Student: The target is the phosphatase NudJ from Pseudomonadota.

Target sequence: MRFQPHVTVAAVIEREGRFLLVRERIDGHVKYNQPAGHLEDGESLVEAVIRETLEETARHFTPIALVGIYRWVNPVGETFLRVAFSGTAGERDVSRALDDGIEDTEWLSPDALRTLGERLRSPLVLRAVADHGAGHRYPLALLRELD

Starting minibinder sequence: RLTREERSRIADEMARYFYALLRSRGFDVSYEAVREVVSIMLSGTPRSTQKSLKERGVGGLSRDDADYFLDRLMAYFRRQ

In silico complex, binder last:
Amino acid sequence: MRFQPHVTVAAVIEREGRFLLVRERIDGHVKYNQPAGHLEDGESLVEAVIRETLEETARHFTPIALVGIYRWVNPVGETFLRVAFSGTAGERDVSRALDDGIEDTEWLSPDALRTLGERLRSPLVLRAVADHGAGHRYPLALLRELD
Amino acid sequence: RLTREERSRIADEMARYFYALLRSRGFDVSYEAVREVVSIMLSGTPRSTQKSLKERGVGGLSRDDADYFLDRLMAYFRRQ
Repeated sequence: MRFQPHVTVAAVIEREGRFLLVRERIDGHVKYNQPAGHLEDGESLVEAVIRETLEETARHFTPIALVGIYRWVNPVGETFLRVAFSGTAGERDVSRALDDGIEDTEWLSPDALRTLGERLRSPLVLRAVADHGAGHRYPLALLRELD
Repeated sequence: RLTREERSRIADEMARYFYALLRSRGFDVSYEAVREVVSIMLSGTPRSTQKSLKERGVGGLSRDDADYFLDRLMAYFRRQ
């Protein structure tokens, strides 16, 4: 049996106590997540989170710190390793289309997020917001690119 | 990225393919159960794999990806 964890990145973007979330529809069900996605071949983790945020929100993300690295196993037994970044986003570029399946983005308070229940894409969404609110900030220099 | 229609078509193609493999391996599963699990796995699949599935269908899965899906499905249904 071959073990292949999903390596993913996520952007934790706060403005005035609210967080930027992506609203997508999966099999007819609305789900909320940070701007997030897989690390792709040939890119760094930082490049991945900038790319995913641009694709999913039409905003340029500036990563500032790491919030955490999380392991989660989804309902069908797939392992996810998520690297969460805190940072800032520019304004939405209205000339860019969002990725297919993304209905819109929303700014939500932590209280609003807690009411979403099963509409949260995973438990990682609330955990990253909570850790960000607790002041978890680790240097980006922790991430090293080697020759 | 996959549209709603593309996603449904691809999930059906994958379900038919992996259902047959699971049955041949002795798993007593329904098509509907396999379809549900495949849909979940597809939603978490990297964009490069989704693009190949969009362009080439199930035949677009690399051997490594096909082995991954089958291994995950067998592990899931073995626990049921």

All the structures and outcomes here are a model's predictions, plausible but untested by experiment.

What happens with serine in place of the binder's Arg4?

Tutor: Arg4, in the first helix, only grazes the target's Arg25. The variant ranks better and becomes the baseline. Ser4 makes just a faint contact with target Gly28, so the gain may come from removing a positive charge near another arginine.

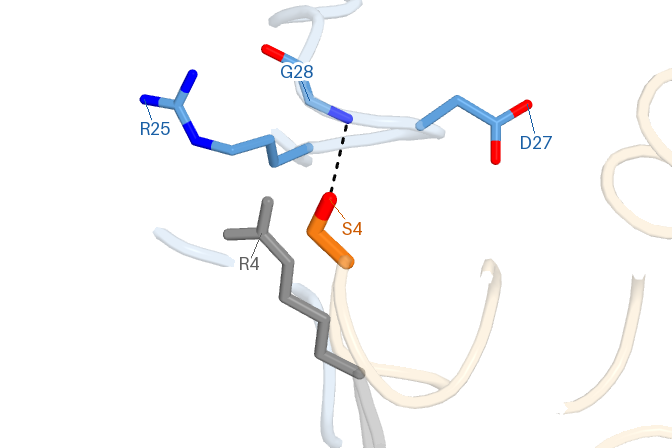
Serine in place of Arg4 near target Arg25, Asp27 and Gly28, with the old side chain gray, the new one orange and target residues blue. Each close-up shows one of several predicted models, with close polar atoms joined by dashes; only those that persist from model to model count as bonds in the text.

Student: What about leucine in place of Met41?

Tutor: Met41, in the second helix, rests against the target's Glu78. The swap is predicted to be very damaging and is dropped. No reliable binding arrangement emerges. Both residues are hydrophobic, but branched leucine may not fit where slender, flexible methionine does.

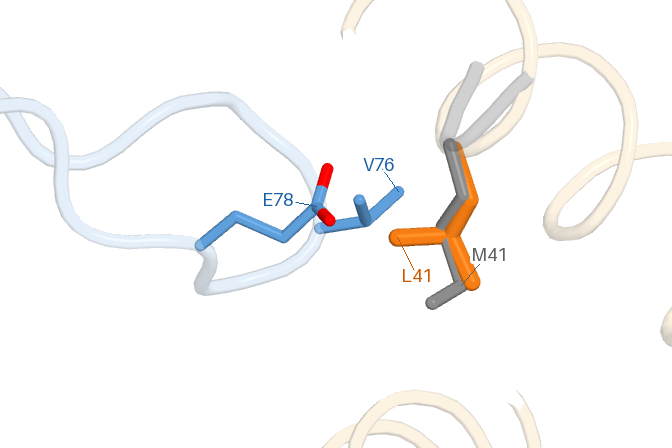
Leucine in place of Met41, overlaid on the baseline pose beside target Val76 and Glu78.

Student: And alanine in place of Val37 with serine in place of Pro46?

Tutor: Val37, in the second helix, meets target Val76, while Pro46, in the following loop, lies against target His38. The pair ranks far worse. Ser46 still meets the histidine, but Ala37 hardly reaches the valine. Lost hydrophobic packing is a plausible cause, though the two swaps cannot be separated.

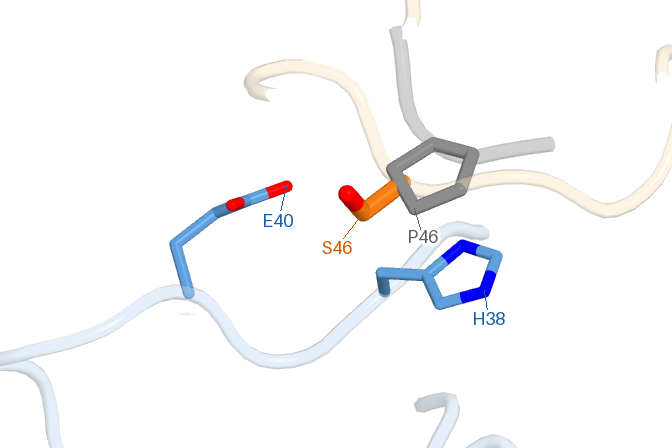
Serine in place of Pro46, with target His38 and Glu40.

Student: How does lysine in place of Ile40 fare?

Tutor: Ile40 also presses on target Val76 from the second helix. Lysine is expected to hurt badly. It holds no lasting contact with the target, probably because a flexible, charged side chain is a poor partner for a nonpolar valine.

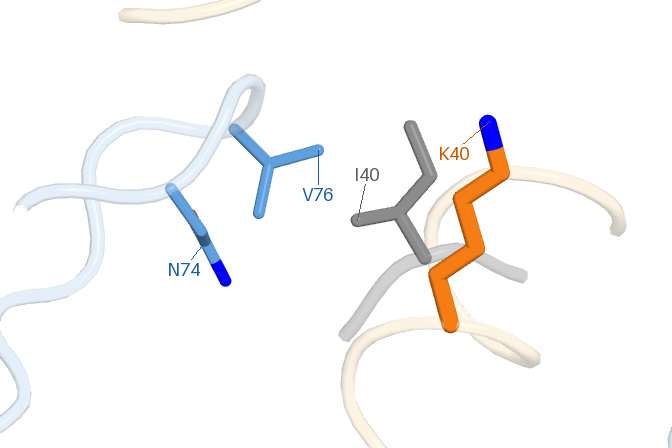
Lysine in place of Ile40, near target Asn74 and Val76.

Student: What of leucine in place of Ile40?

Tutor: The same contact with target Val76 is at stake. This variant is far inferior by the score, and its placement on the target is uncertain. Since leucine and isoleucine are isomers, shape seems to matter here as well as hydrophobicity. Ile40 stays.

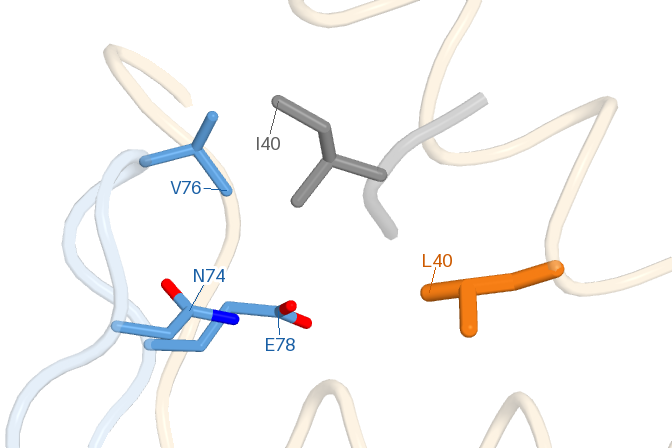
Leucine in place of Ile40, overlaid on the baseline pose with target Asn74, Val76 and Glu78.

Student: Suppose the binder has glutamine in place of Arg47?

Tutor: Arg47, in the third helix, forms salt bridges with the target's Glu52, Glu55, Glu56 and Asp99, despite target Arg51 nearby. The swap is predicted to destabilize the complex greatly, leaving no dependable bound structure. Neutral glutamine can make hydrogen bonds, but this acidic cluster probably calls for a positive charge.

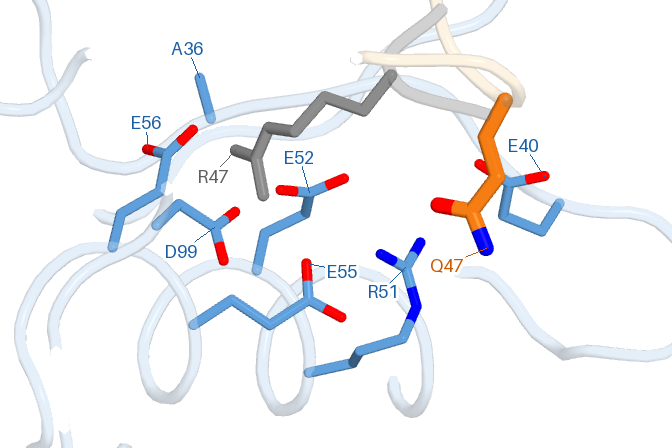
Glutamine in place of Arg47, overlaid on the baseline pose among target Ala36, Glu40, Arg51, Glu52, Glu55, Glu56 and Asp99.

Student: What about tyrosine in place of Asp71 plus isoleucine in place of Tyr76?

Tutor: Both sit in the fourth helix, Asp71 against target Met1 and Tyr76 against target Val76. The variant ranks much worse, and the model cannot place it with confidence. Added bulk at one site or a missing ring at the other could be responsible.

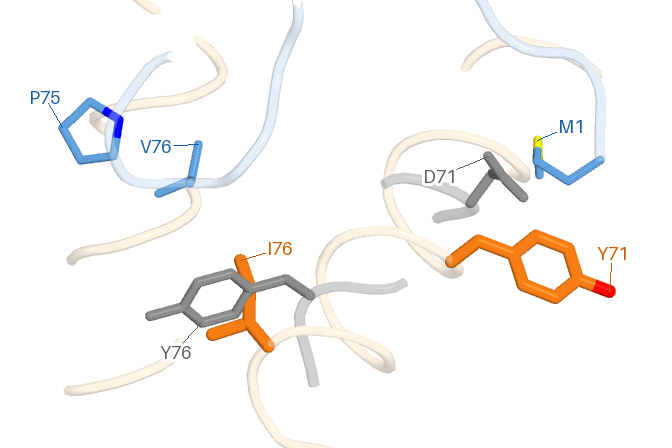
Isoleucine in place of Tyr76 and tyrosine in place of Asp71, with target Met1, Pro75 and Val76.

Student: And methionine in place of Asp67 with leucine in place of Tyr68?

Tutor: In that same helix, Asp67 touches target Met1, while Tyr68 lies against target Gln4 and hydrogen-bonds to target His6 and Glu78. The pair is inferior by the score and is not kept. Met67 finds no consistent partner, and Leu68 retains only the Gln4 contact. The binder's Met41 gains packing with target Val76, and its Arg72 gains hydrogen bonds to target His6 and the Gln4 backbone. These may fail to compensate for the lost tyrosine hydroxyl, though either swap could contribute.

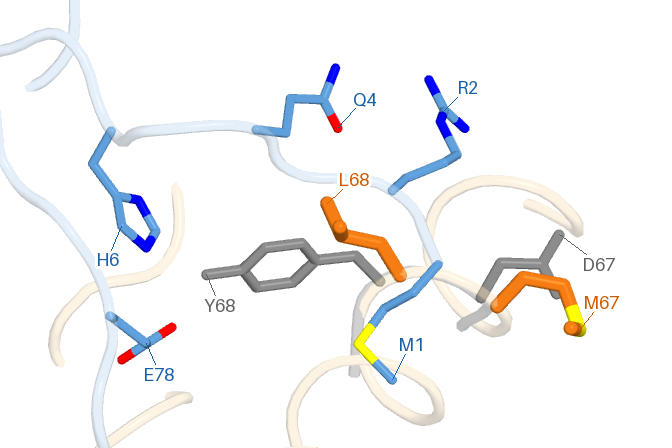
Leucine in place of Tyr68 and methionine in place of Asp67, with target Met1, Arg2, Gln4, His6 and Glu78.

Student: What does methionine in place of Tyr76 do?

Tutor: It replaces the ring lying on target Val76, and is predicted to be highly damaging. Met76 still reaches that valine, while the binder's Tyr68 loses its hydrogen bond to target His6. Perhaps a broad, rigid ring seats the helix in a way that a flexible chain cannot.

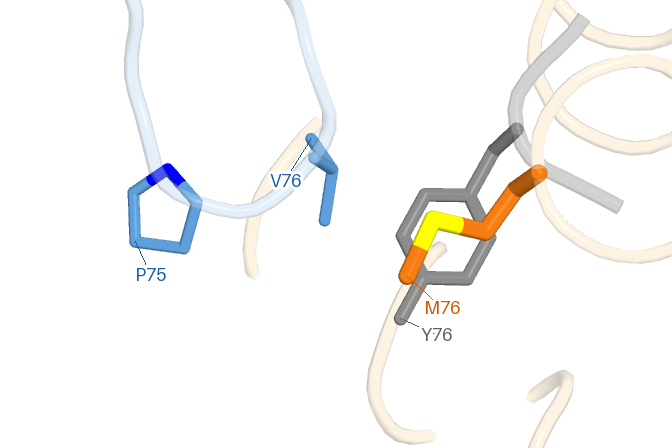
Methionine in place of Tyr76, beside target Pro75 and Val76.

Student: How about valine in place of Tyr76 together with phenylalanine in place of Arg79?

Tutor: Tyr76 leans on target Val76, and Arg79, near the end of the fourth helix, brushes target Gly77. This combination ranks worse. The new valine keeps the packing, but Phe79 has no stable contact. The binder's Arg72 gains contact with target Gly77 and a hydrogen bond to the target's Val76 backbone, while Tyr68 loses its bond to target His6. The missing tyrosine may matter again, but its share is unclear.

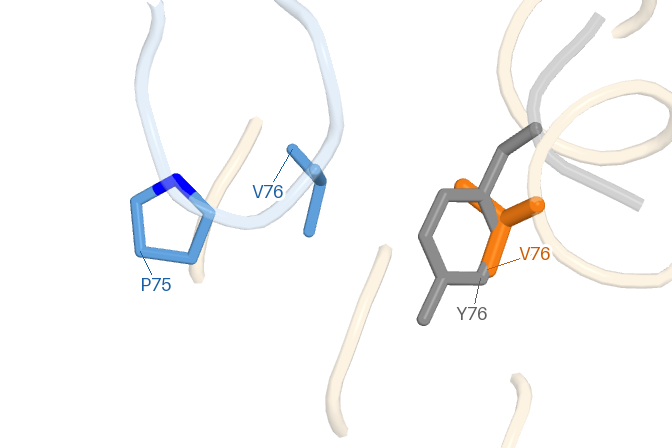
Valine in place of Tyr76, beside target Pro75 and Val76.

Student: What happens with serine in place of Glu32?

Tutor: Glu32, in the second helix, has no persistent contact with the target. The swap is expected to hurt severely, and no trustworthy bound arrangement remains. The contacts do not explain this. Serine's weaker preference for helices might unsettle the binder's own fold.

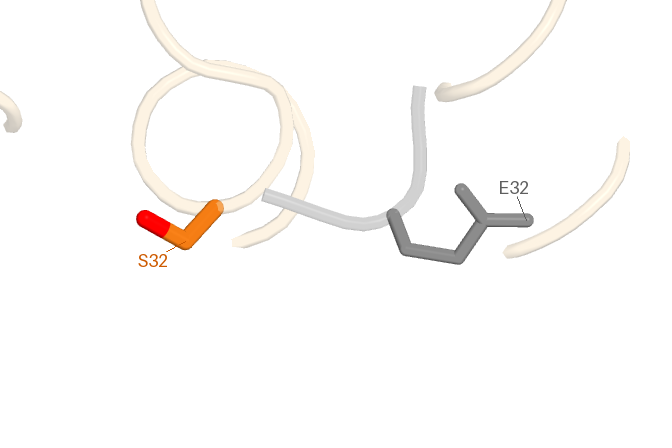
Serine in place of Glu32, overlaid on the baseline pose, with no target residue close enough to draw.

Student: And arginine in place of Tyr76?

Tutor: The baseline still has tyrosine against target Val76, and arginine is inferior to it by the score. Arg76 preserves that contact and adds a hydrogen bond to the backbone of target Pro75. The extra bond apparently does not repay the loss of the aromatic ring.

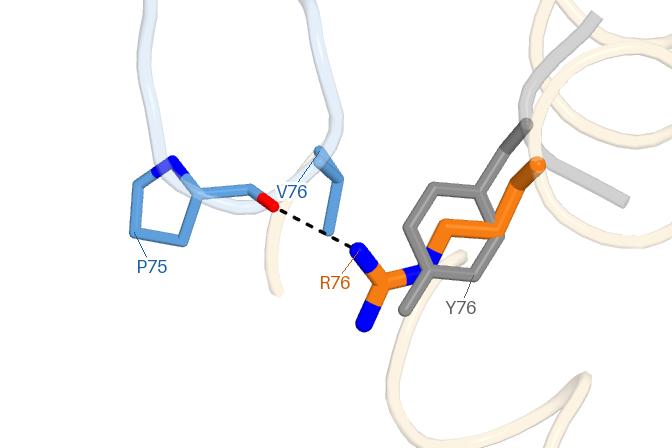
Arginine in place of Tyr76, beside target Pro75 and Val76.

Student: What about serine in place of Tyr68?

Tutor: Tyr68 contacts the target's Gln4 and hydrogen-bonds to its His6 and Glu78. Serine is predicted to destabilize the complex sharply, and the binder's position becomes uncertain. Serine also has a hydroxyl, but is probably too short to reach those partners or fill the space.

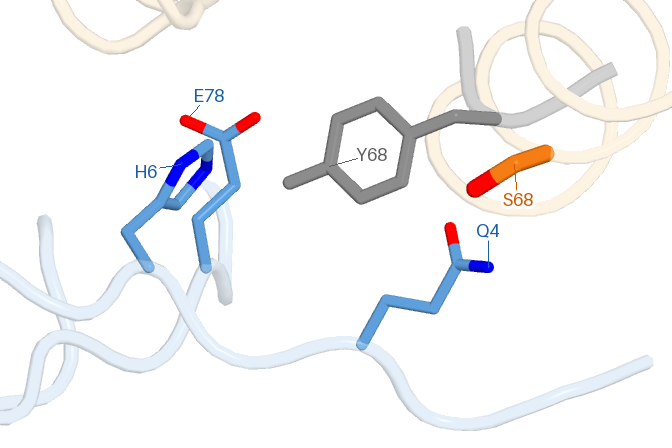
Serine in place of Tyr68, with target Gln4, His6 and Glu78.

Student: Suppose leucine in place of Arg7 comes with asparagine in place of Met41?

Tutor: Arg7, in the first helix, skims target Arg25 and Ile26, and Met41 lies against target Glu78. The variant ranks far worse, with no convincing placement. Short, polar asparagine is a suspect, given the result with leucine at 41, but neither swap is isolated here.

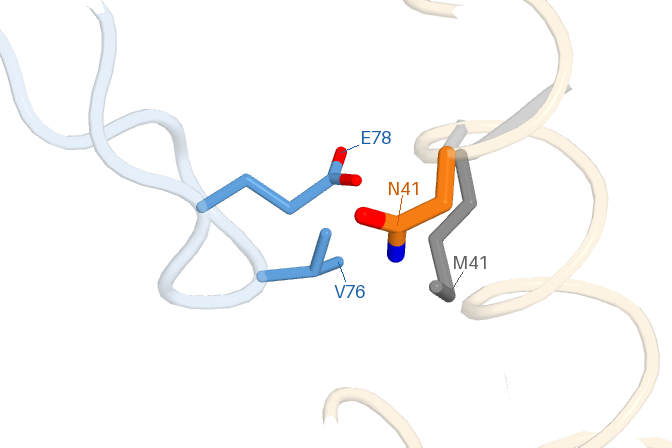
Asparagine in place of Met41, overlaid on the baseline pose beside target Val76 and Glu78.

Student: How does glutamine in place of Arg79 fare?

Tutor: Arg79 touches target Gly77 only lightly. The swap is predicted to be very damaging. Gln79 makes no lasting contact, the binder's Arg1 loses its packing with target Asp100, and Tyr68 loses its contacts with target Gln4 and His6. Such scattered losses suggest a shift in how the binder sits, which the faint local contact does not explain.

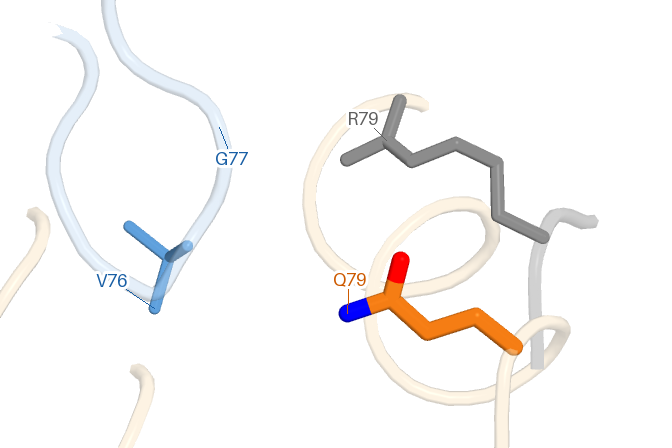
Glutamine in place of Arg79, near target Val76 and Gly77.

Student: What about histidine in place of Arg7?

Tutor: Arg7 has only glancing contact with target Arg25 and Ile26. Histidine is predicted to be advantageous, and this variant becomes the baseline. His7 settles against target Ile26 and Asp27. The binder's Ser4 now meets target Arg25 and its Ser8 hydrogen-bonds to target Asp27, although its Arg1 comes near the like-charged target Arg121. A compact, mostly neutral ring may let the first helix sit closer.

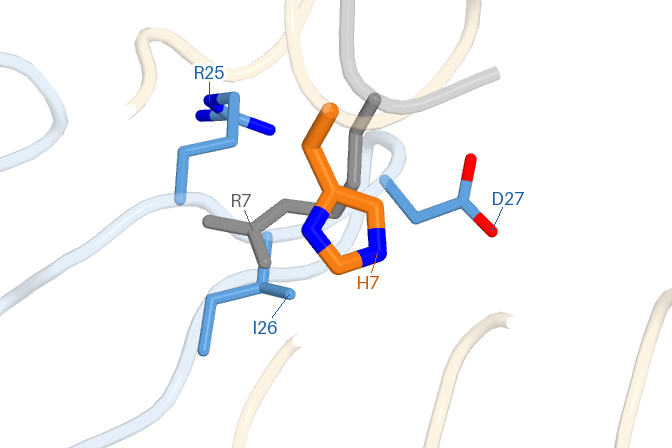
Histidine in place of Arg7, with target Arg25, Ile26 and Asp27.

Student: And isoleucine in place of Pro46?

Tutor: This loop proline rests on target His38. Isoleucine is predicted to be tolerated, ranking about the same, so the baseline keeps proline. Ile46 makes the same contact, suggesting that proline's ring is not essential.

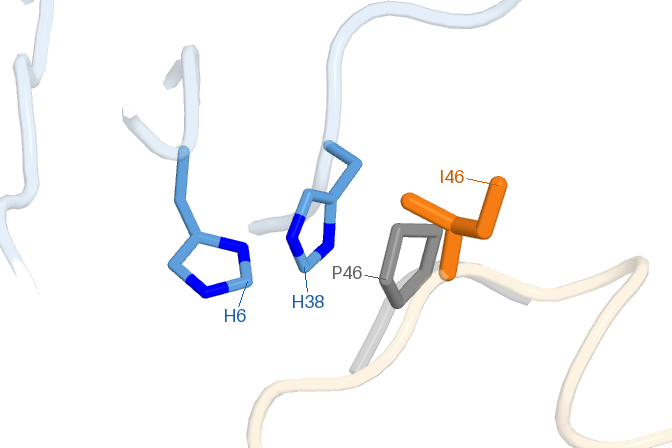
Isoleucine in place of Pro46, near target His6 and His38.

Student: What of alanine in place of Thr45 with glutamate in place of Met74?

Tutor: Thr45, in the same loop, grazes target His38, while Met74, in the fourth helix, has no regular target partner. The pair is superior by the score, and both swaps join the baseline. Ala45 lightly touches target His6 and His38, and Glu74 still has no steady partner. These contacts do not explain the gain, and neither swap can be credited alone.

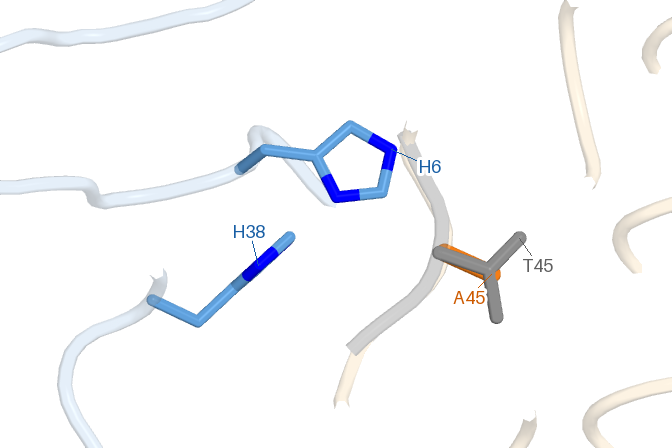
Alanine in place of Thr45, near target His6 and His38.

Student: How about lysine in place of Pro46?

Tutor: Pro46 still lies against target His38. The variant ranks about level with the baseline, which stays as it is. Lys46 keeps the contact, perhaps through the nonpolar part of its chain. The binder's Tyr68 loses its hydrogen bond to target His6 at no evident cost, so that loss alone probably does not explain the earlier setbacks.

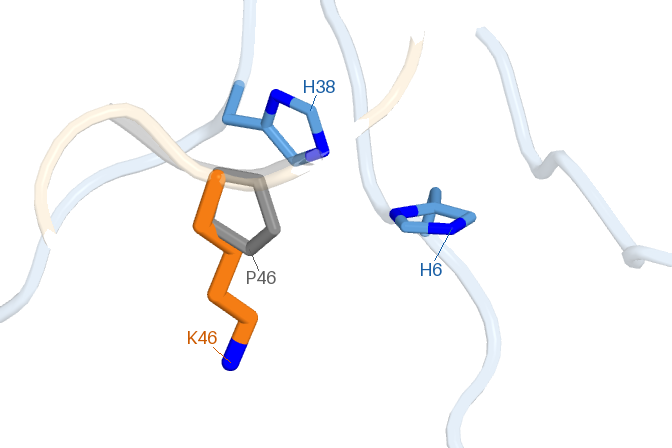
Lysine in place of Pro46, near target His6 and His38.

Student: Which design comes out best overall?

Tutor: The one with serine in place of Arg4, histidine in place of Arg7, alanine in place of Thr45 and glutamate in place of Met74. It ranks far better than the start, and its interface is predicted with confidence.

Final sequence: RLTSEEHSRIADEMARYFYALLRSRGFDVSYEAVREVVSIMLSGAPRSTQKSLKERGVGGLSRDDADYFLDRLEAYFRRQ

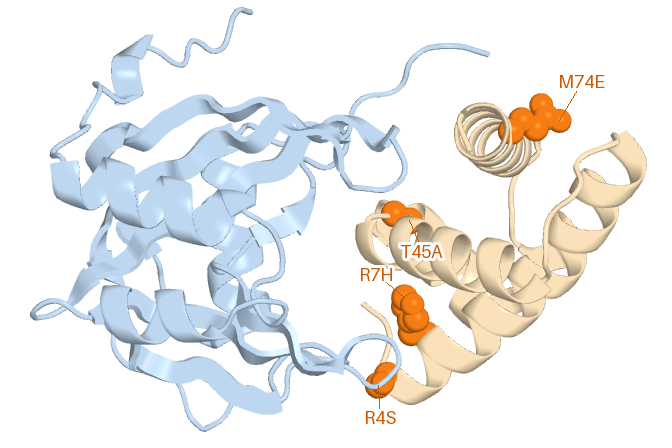
The whole final complex, with the target pale blue, the binder pale orange and side chains that differ from the start as orange spheres.

Student: So what does this target want from a binder?

Tutor: The predictions favor arginine at binder position 47, facing the target's acidic Glu52, Glu55 and Asp99. Around target Val76 they favor closely fitted packing from the binder's Val37, Ile40 and Tyr76, although Val37 is only changed as part of a pair. At target Glu78 they prefer flexible Met41 for packing and Tyr68 for a hydroxyl with long reach.

Near target Arg25 through Gly28, small Ser4 and compact His7 are preferred to arginines. Binder position 46 is permissive, with proline, isoleucine and lysine all meeting target His38. Ala45 and Glu74 are favored together, for unclear reasons.

The predictions argue against neutralizing the binder's Arg47, shortening Tyr68, removing the ring of Tyr76 or putting lysine at 40. Even leucine is a poor substitute at 40 or 41. They also favor keeping the binder's Glu32 and Arg79, since having little contact with the target does not make a residue safe to replace.